User: The target is a DUF424 family protein from a Candidatus Woesearchaeota archaeon.

Target sequence: MISIKFHENVVACCDNELIGKTFEEEKLFLNISKRFYEGELFDEEKVIKVLSEANNLSLVGEKIIGLALKEGFINEEDVIRVQGVPHAQIYICE

Starting antibody Fv, numbered sequentially along each chain: VH: QVQLVQSGAEVKETGESLNISCKVSGNSNNNYAISWVRQMPGNGLEWMGRILMPILLTNYRPSFQGHVTISADKSTSTAYLQWRSLKASDTAMYYCARSPGKVSLAIILALPIDIWGQGTMVTVSS VL: EIVMTQSPLTLPVTPGAPASISCRSSQSLLATNGDTRLDWYLQKPGQSPQLLIYLVSNRASGVPDRFSGSGSGTDFTLKISRVEAEDVGVYYCMQALRGDDFGQGTRLEIK

A model of the two together, with the target as the first chain:
């Protein structure tokens, strides 16, 4: 299940099990705050619709990143990893 | 201009507790980390640990884990170094030092240490 | 823990002469993002340390261009093209890849 929280300027999507965790590698910190990422739980079909409609997305986790890669919303070059945990920022303008 | 101002020199006895402080002024936000660095008399610099101000996350050099506590108060922009029970070997100069943070949504990158406090001399008699 | 080894530990220099300080790390300091996380600090007599060079070769604000840094992987060098009296102090390299570890310091002296 994927947690989705809708903010004014960004939609935050995260694998539910990662919420509240912080990862660190080489002084790069990935902080998955509940305040930013904890929202409503969505299944895969609904997540795809959210990804296609949002203008600005913040994605964290193997499940959501895997889905975004498979559906063509991002490329591997857009993904950074901290302790193996993937993160991507998406801007869908135009 | 960013400045780190530390609390004054301390003369203590073995077994006493101590809390020294480092106030950050002139920083427009909390996007930075504060490190504590020890310099024993006649010796070089030794990193003790760090607190990442945005999320109050601490990291310690293993040799200091459990002996000192690093903390901070975001509302006053003040970091602390605390001992529960001082040892004579704690006699040293203690510096705080800032690492600016580059922040993008969930990502924080700690940049090189760029600004140092004036130091706090701690003398522990046995 | 990454062991940082400096040489020489004491460096007497004639004013105006060049100086060179070596720093070696027990592990590569190359980060995943391509930065090499090696910084240099100067502690002048009676003063707090100050940042001199960051990420191997970048001079900090206000640092004269007679100071330069170079190196890669595990071997690094700080050079001063013409030593001035104001350059006296202890020079430390520091790895900033995982935690922070300082070298032992090199005391620069005018002879």
């Amino acid at each position: 299940m994927i947690s989705i929280k809708f903010h004014e300027n960004v939609v935050a999507c995260c694998d539910n099990e990662l919420i509240g965790k912080t990862f660190e590698e080489e002084k790069l910190f990935l902080n998955i705050s509940k305040r930013f990422y904890e929202g409503e739980l969505f299944d895969e079909e609904k997540v795809i619709k959210v990804l296609s409609e949002a203008n600005n997305l913040s994605l964290v986790g193997e499940k959501i990143i895997g889905l975004a890669l498979k559906e063509g919303f991002i490329n591997e070059e857009d993904v950074i990893r901290v302790q193996g945990v993937p993160h991507a920022q998406i801007y869908i303008c135009e | 201009q960013v400045q780190l101002v530390q609390s004054g020199a301390e003369v203590k006895e073995t077994g006493e507790s101590l809390n020294i402080s480092c106030k950050v002024s002139g920083n427009s936000n909390n996007n930075y980390a504060i490190s504590w660095v020890r310099q024993m008399p006649g010796n070089g610099l030794e990193w003790m640990g760090r607190i990442l101000m945005p999320i109050l996350l601490t990291n310690y050099r293993p040799s200091f884990q459990g002996h000192v506590t690093i903390s901070a108060d975001k509302s006053t922009s003040t970091a602390y170094l605390q001992w529960r029970s001082l040892k004579a070997s704690d006699t040293a100069m203690y510096y705080c030092a800032r690492s600016p943070g580059k922040v993008s949504l969930a990502i924080i990158l700690a940049l090189p240490i760029d600004i140092w406090g004036q130091g706090t001399m701690v003398t522990v008699s046995s | 823990e990454i062991v940082m080894t400096q040489s020489p530990l004491t460096l007497p220099v004639t004013p105006g002469a060049p100086a060179s300080i070596s720093c070696r790390s027990s592990q590569s300091l190359l980060a995943t993002n391509g930065d090499t996380r090696l910084d240099w600090y100067l502690q002048k007599p009676g003063q707090s340390p100050q940042l001199l060079i960051y990420l191997v070769s970048n001079r900090a604000s206000g640092v004269p261009d007679r100071f330069s840094g170079s190196g890669s992987g595990t071997d690094f060098t700080l050079k001063i093209s013409r030593v001035e009296a104001e350059d006296v102090g202890v020079y430390y390299c520091m790895q900033a890849l995982r935690g922070d570890d300082f070298g032992q310091g090199t005391r620069l002296e005018i002879k």

Advisor: All structures and binding effects discussed here are computed, not measured.

User: Is VH p.Ile107Leu / VL p.Asn33Arg likely to hurt the interaction?

Advisor: Yes, it is predicted to hurt. In CDR-H3, Leu107 keeps isoleucine's contacts with target Leu28, Leu30 and His87 but loses Ile80. VL Arg33 only grazes target Leu28 and Ile80, where asparagine had no steady partner. Thinner hydrophobic packing may be the cost. The starting sequence remains the working design.

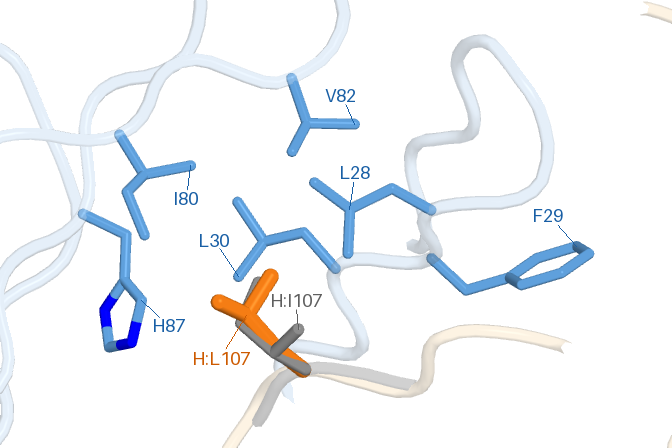
VH p.Ile107Leu near target Leu28, Leu30, Ile80 and His87, with the old side chain gray, the new one orange and target residues blue. Only one of the repeated predictions is pictured each time, with dashes for its possible hydrogen bonds; the text goes by what most predictions agree on, which may be fewer bonds.

User: Does VH p.Ile55Leu / VL p.Arg37Tyr outperform the working design?

Advisor: No, it is predicted to underperform badly. Ile55 in CDR-H2 rests against target Thr22 and Asn31, while VL Arg37 hydrogen-bonds to the backbone of target Glu26. The candidate has no reliable pose, so neither mutation can be singled out.

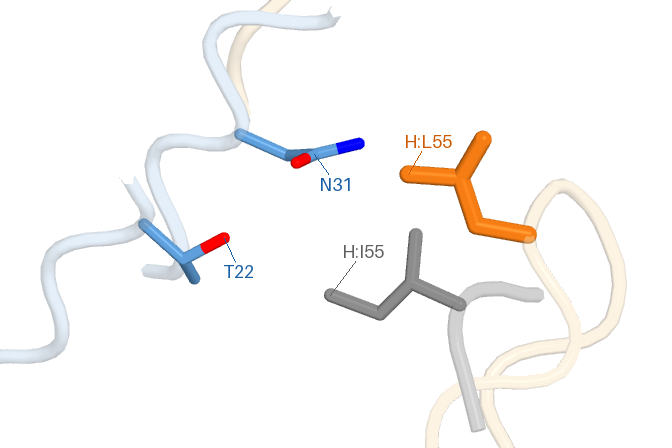
VH p.Ile55Leu beside target Thr22 and Asn31.

User: What happens to affinity with VH p.Leu52Glu / VH p.Leu57Arg / VL p.Arg37Leu?

Advisor: Predicted affinity falls sharply, and the binding arrangement becomes uncertain. Both CDR-H2 leucines normally cover target Phe29, and charged replacements plausibly suit that ring poorly. Leucine at VL position 37 also cannot supply arginine's hydrogen bond.

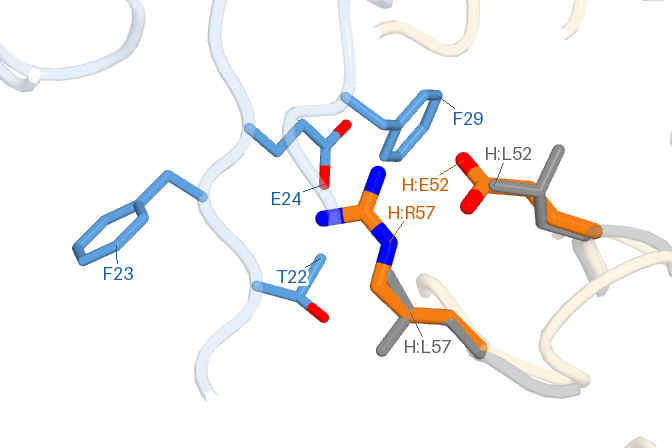
VH p.Leu57Arg / VH p.Leu52Glu, overlaid on the earlier pose, near target Glu24 and Phe29.

User: Would VH p.Arg50Tyr / VH p.Ala106Phe / VH p.Ile108Tyr harm binding?

Advisor: Yes, the predicted harm is large. Arg50 forms a salt bridge with target Glu24, while Ala106 and Ile108 pair backbone to backbone with target Asn31 and Phe29. The new rings remove a charge and may crowd that pairing, though no dependable pose confirms this.

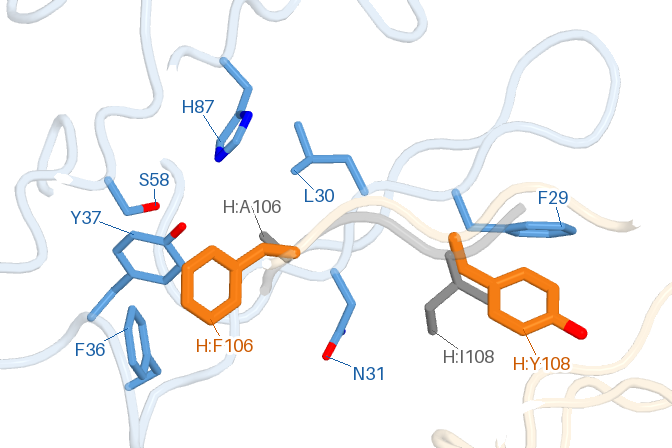
VH p.Ala106Phe / VH p.Ile108Tyr near target Phe29, Asn31 and Tyr37.

User: Does VH p.Asn59Arg / VH p.Ala110Tyr / VL p.Arg37Tyr beat the working design?

Advisor: No, it is expected to underperform. Arg59 turns a hydrogen bond with target Glu24 into a salt bridge, and Tyr110 keeps its backbone bond to target Lys27 while its side chain moves onto Phe29. However, VL Tyr37 leans on target Lys27 instead of bonding to Glu26, and VH Ile55 and Leu57 lose target Asn31 and Phe29, respectively. Those losses may outweigh the gain.

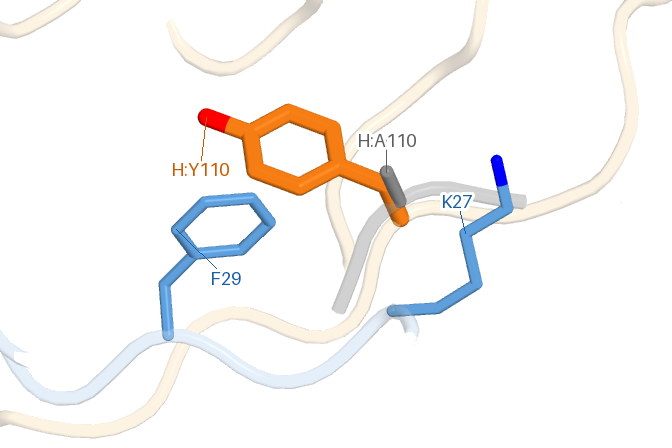
VH p.Ala110Tyr beside target Lys27 and Phe29.

User: How does affinity respond to VH p.Ile55Thr / VH p.Leu57Ile / VH p.Leu109Tyr?

Advisor: It drops steeply in the prediction. The original side chains lie against target Thr22 and Asn31, Phe29, and Leu28, respectively. Changing their polarity, branching and size together may spoil the fit, but the candidate cannot be placed with confidence.

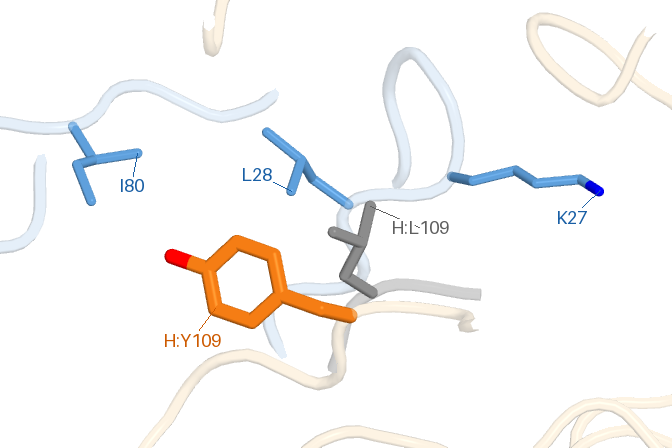
VH p.Leu109Tyr near target Lys27, Leu28 and Ile80.

User: Is VH p.Ile55Val / VH p.Asn59Leu / VH p.Leu105Gly likely to weaken the interaction?

Advisor: No, it should actually help, according to the prediction. Gly105 trades side-chain packing against target Gln89 for a backbone hydrogen bond to it, and VH Ala106 gains packing and a hydrogen bond with target His87. Val55 and Leu59 only brush their former partners. Glycine may let CDR-H3 settle closer, although its effect is not isolated. All three mutations enter the working design.

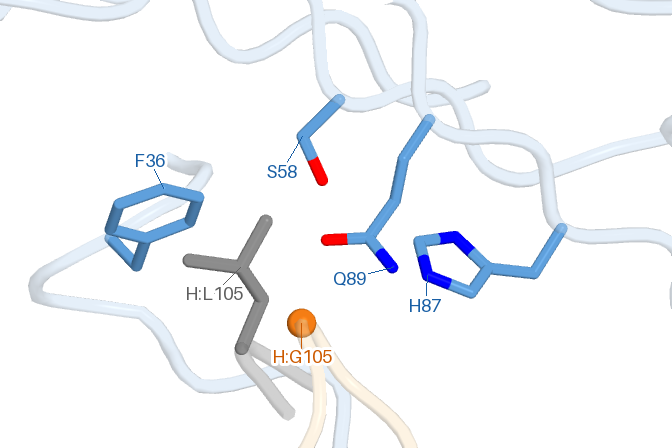
VH p.Leu105Gly near target His87 and Gln89.

User: Does VH p.Leu52Pro / VH p.Ser104Asp / VL p.Asp100Glu improve on that?

Advisor: No, it is predicted to do much worse. Pro52 still meets target Phe29, and VL Glu100 preserves the salt bridge with target Lys27. Asp104, though, gives up serine's hydrogen bond to target Gln89 and skims Ile80 and His87. That loss, or strain from proline, could contribute.

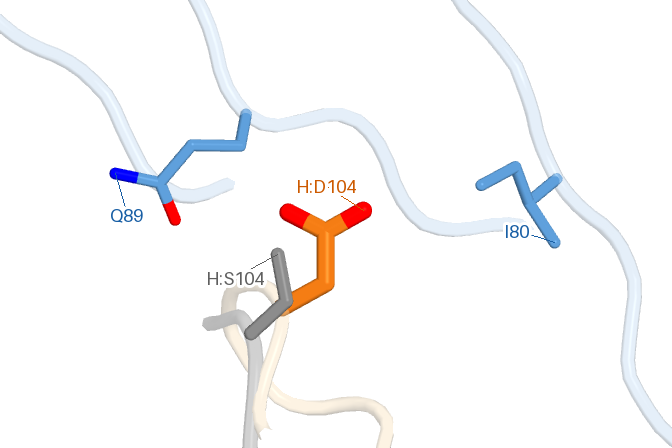
VH p.Ser104Asp near target Ile80 and Gln89.

User: What does VH p.Arg50His / VH p.Ala110Asp / VL p.Leu97Lys do to affinity?

Advisor: Computed affinity falls a long way, with no trustworthy pose. Histidine is shorter than arginine and mostly neutral, so it probably cannot sustain the bridge to target Glu24. The other mutations put charges where VH Ala110 packs against target Lys27 and VL Leu97 against Glu26, with unclear effects.

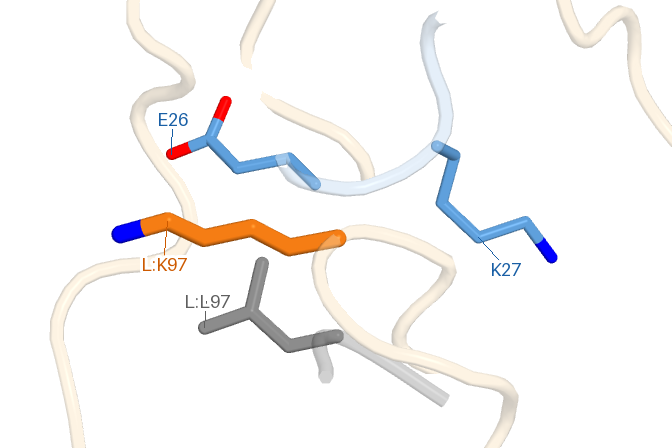
VL p.Leu97Lys beside target Glu26 and Lys27.

User: Could VH p.Ala106Thr / VH p.Ile107Phe / VH p.Ile108Glu hurt the interaction?

Advisor: Yes, severely, by prediction. This stretch pairs with the backbone of target Phe29 and Asn31, with VH Ile107 nestled among target Leu30, Ile80 and His87. Extra bulk and a charge beside target Phe29 may be incompatible with that fit, but no convincing pose emerges.

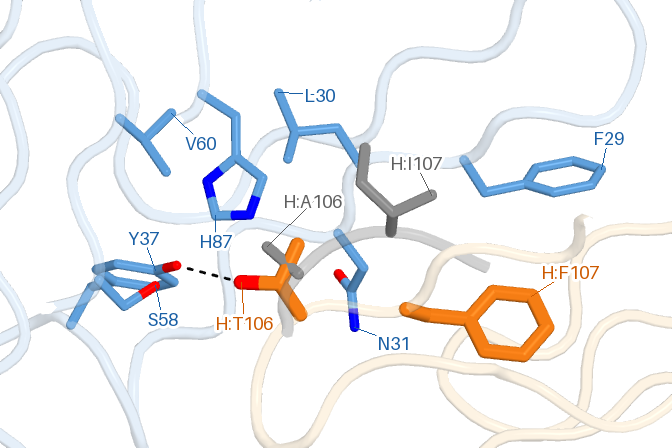
VH p.Ala106Thr / VH p.Ile107Phe near target Leu30, Asn31, Tyr37 and His87.

User: Does VH p.Ala110Glu / VL p.Asn33Glu outperform the working design?

Advisor: Yes, it is predicted to outperform. Glu110 retains alanine's backbone bond and packing with target Lys27 and adds a salt bridge to it. VL Glu33 sits near the like-charged target Glu26, which looks unfavorable, so the bridge is the likelier source of the gain. Both mutations are carried forward.

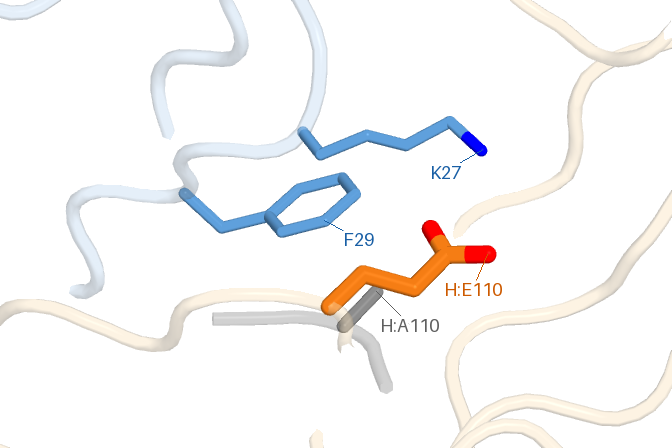
VH p.Ala110Glu beside target Lys27 and Phe29.

User: What happens to affinity when VH p.Leu52Ala / VH p.Gly105Tyr / VL p.Ala31His is introduced?

Advisor: Modelled affinity falls. Ala52 still touches target Phe29, and Tyr105 swaps the backbone bond to target Gln89 for packing against Val10, Phe36 and Gln89. VL His31 and Arg98 gain polar contacts with target Glu26, but VL Thr32 loses its backbone bond there and VH Glu110 loses its salt bridge. The new contacts apparently fail to compensate.

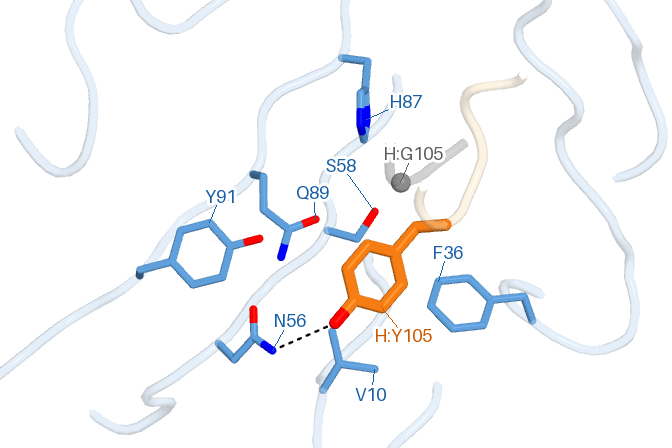
VH p.Gly105Tyr near target Val10, Phe36 and Gln89.

User: Would VH p.Leu59Asn / VH p.Ile107Leu / VL p.Glu33Arg damage binding?

Advisor: No, it is expected to help, and becomes the working design. Leu107 reaches target Leu28 and Ile80 as well as Leu30 and His87, the two that isoleucine touches in this background. VL Arg33 removes the like-charge pairing with target Glu26 and lies against Leu28, while VL Arg37 regains its bond to the Glu26 backbone. The restored VH Asn59 hardly meets target Glu24.

VH Leu107 and VL Arg33 fared worse in the starting sequence, so their value appears to depend on the mutations adopted since, at VH positions 55, 105 and 110.

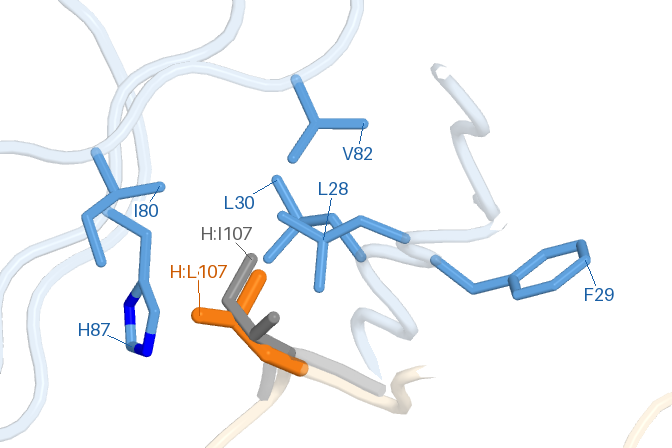
VH p.Ile107Leu among target Leu28, Leu30, Ile80 and His87.

User: Does VH p.Arg50His / VH p.Ile108Leu / VL p.Asp100Arg bind better than the working design?

Advisor: No, it underperforms in the prediction. His50 loses the salt bridge with target Glu24, and VL Arg100 replaces attraction to target Lys27 with likely repulsion. Leu108 adds packing against target Phe29, but VH Gly105 loses its bond to target Gln89. The two broken bridges are a plausible cause.

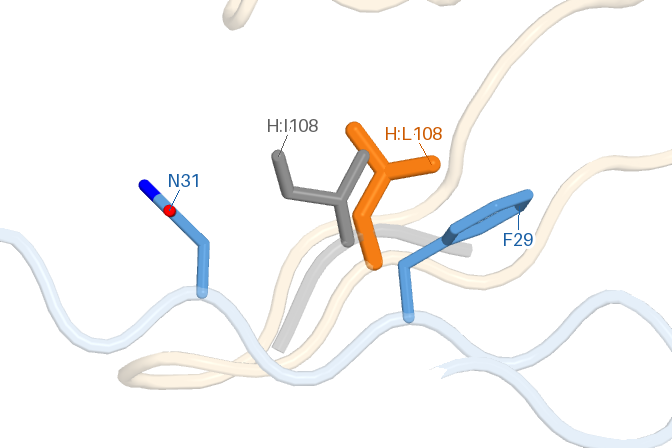
VH p.Ile108Leu beside target Phe29 and Asn31.

User: How does VH p.Val55Thr / VH p.Leu107His / VH p.Ile108Val affect affinity?

Advisor: Predicted affinity falls substantially. Thr55 settles against target Asn31, and Val108 keeps the backbone bond to target Phe29. His107 loses target Ile80, and VH Ala106 no longer packs against target His87. A polar ring may suit this largely hydrophobic patch poorly, though the contact changes are modest for such a drop.

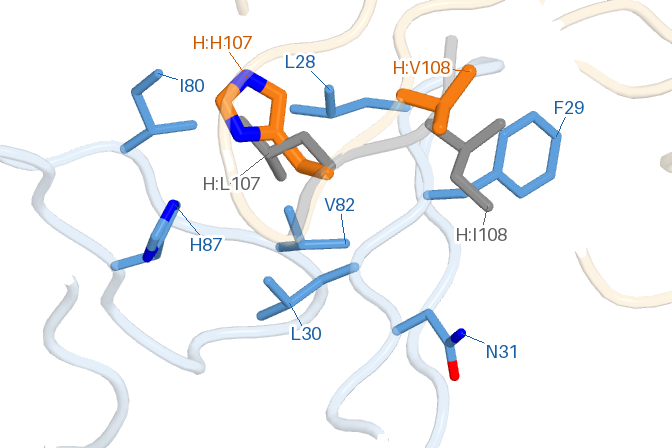
VH p.Leu107His / VH p.Ile108Val near target Leu28, Phe29, Leu30, Ile80 and His87.

User: Is VH p.Asn59Gln / VH p.Glu110Gln likely to hurt?

Advisor: No, the predicted interaction stays about the same, and the working design is kept. Gln59 is as marginal to target Glu24 as asparagine, while Gln110 preserves the backbone bond and packing with target Lys27. Glu110 shows no salt bridge in the current design, which may explain why its charge seems dispensable.

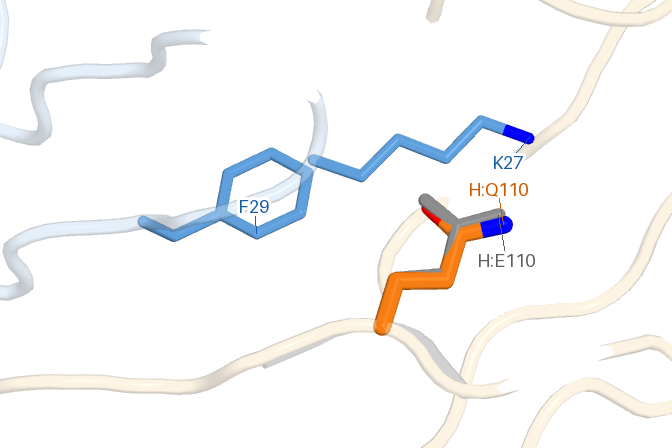
VH p.Glu110Gln beside target Lys27 and Phe29.

User: Does VH p.Ile108Leu / VL p.Ala96Lys outperform the working design?

Advisor: No, it is predicted to underperform by a wide margin. VL Lys96 loses alanine's backbone bond to target Lys27 and brings a positive charge close to it. Leu108 again packs against target Phe29, but the pose shifts and VH Gly105 loses its bond to target Gln89. Repulsion may contribute, though that bond disappears in both Leu108 candidates, so leucine is also suspect.

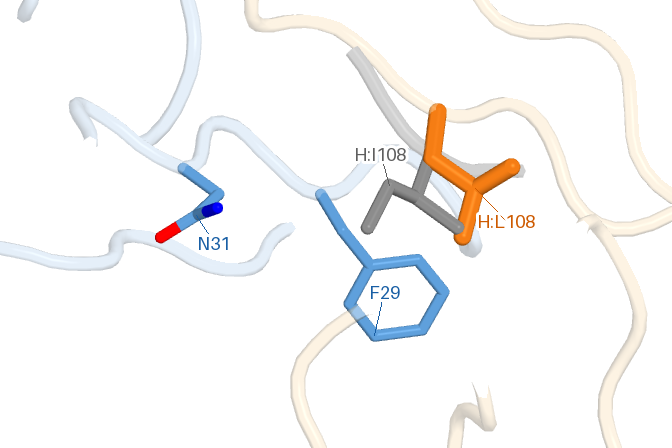
VH p.Ile108Leu next to target Phe29 and Asn31.

User: Which design comes out best overall?

Advisor: The one carrying VH p.Ile55Val / VH p.Leu105Gly / VH p.Ile107Leu / VH p.Ala110Glu / VL p.Asn33Arg. It is predicted to bind far better than the start, with a confidently modelled interface.

Final sequence: VH: QVQLVQSGAEVKETGESLNISCKVSGNSNNNYAISWVRQMPGNGLEWMGRILMPVLLTNYRPSFQGHVTISADKSTSTAYLQWRSLKASDTAMYYCARSPGKVSGALILELPIDIWGQGTMVTVSS VL: EIVMTQSPLTLPVTPGAPASISCRSSQSLLATRGDTRLDWYLQKPGQSPQLLIYLVSNRASGVPDRFSGSGSGTDFTLKISRVEAEDVGVYYCMQALRGDDFGQGTRLEIK

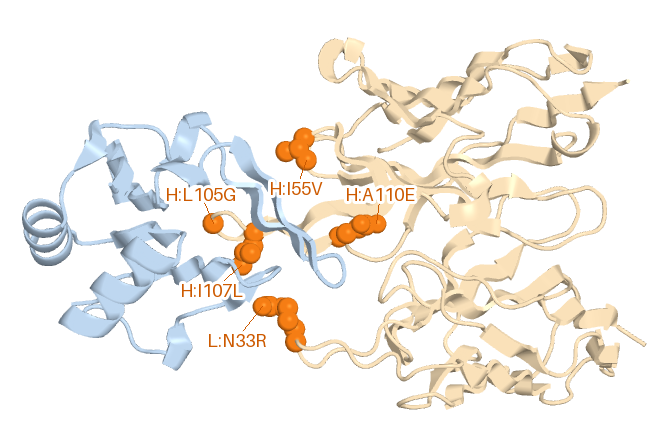
The final complex, with the target pale blue, the binder pale orange and side chains that differ from the start as orange spheres.

User: What does this target want from a binder?

Advisor: The predictions favor a CDR-H3 whose backbone pairs with target Lys27, Phe29 and Asn31 through VH positions 110, 108 and 106. Small residues, VH Gly105 and Ala106, appear to let it approach target Gln89 and His87. VH position 107 suits an aliphatic side chain against target Leu28, Leu30, Ile80 and His87, preferably leucine in the final background. Isoleucine is the safest choice at VH 108, while glutamate and glutamine look comparable at VH 110.

Around that loop, the favored design covers target Phe29 with VH Leu52 and Leu57, and target Leu28 with VH Leu109 and VL Arg33. It pairs VH Arg50 with target Glu24 and VL Asp100 with target Lys27, and holds target Glu26 with VL Thr32, Arg37 and Leu97.

The predictions argue against positive charges at VL 96 and 100, rings at VH 105 to 108, charges in place of the CDR-H2 leucines, and replacing VH Arg50 or VL Arg37. Because every candidate combines mutations, these preferences for individual positions remain inferences.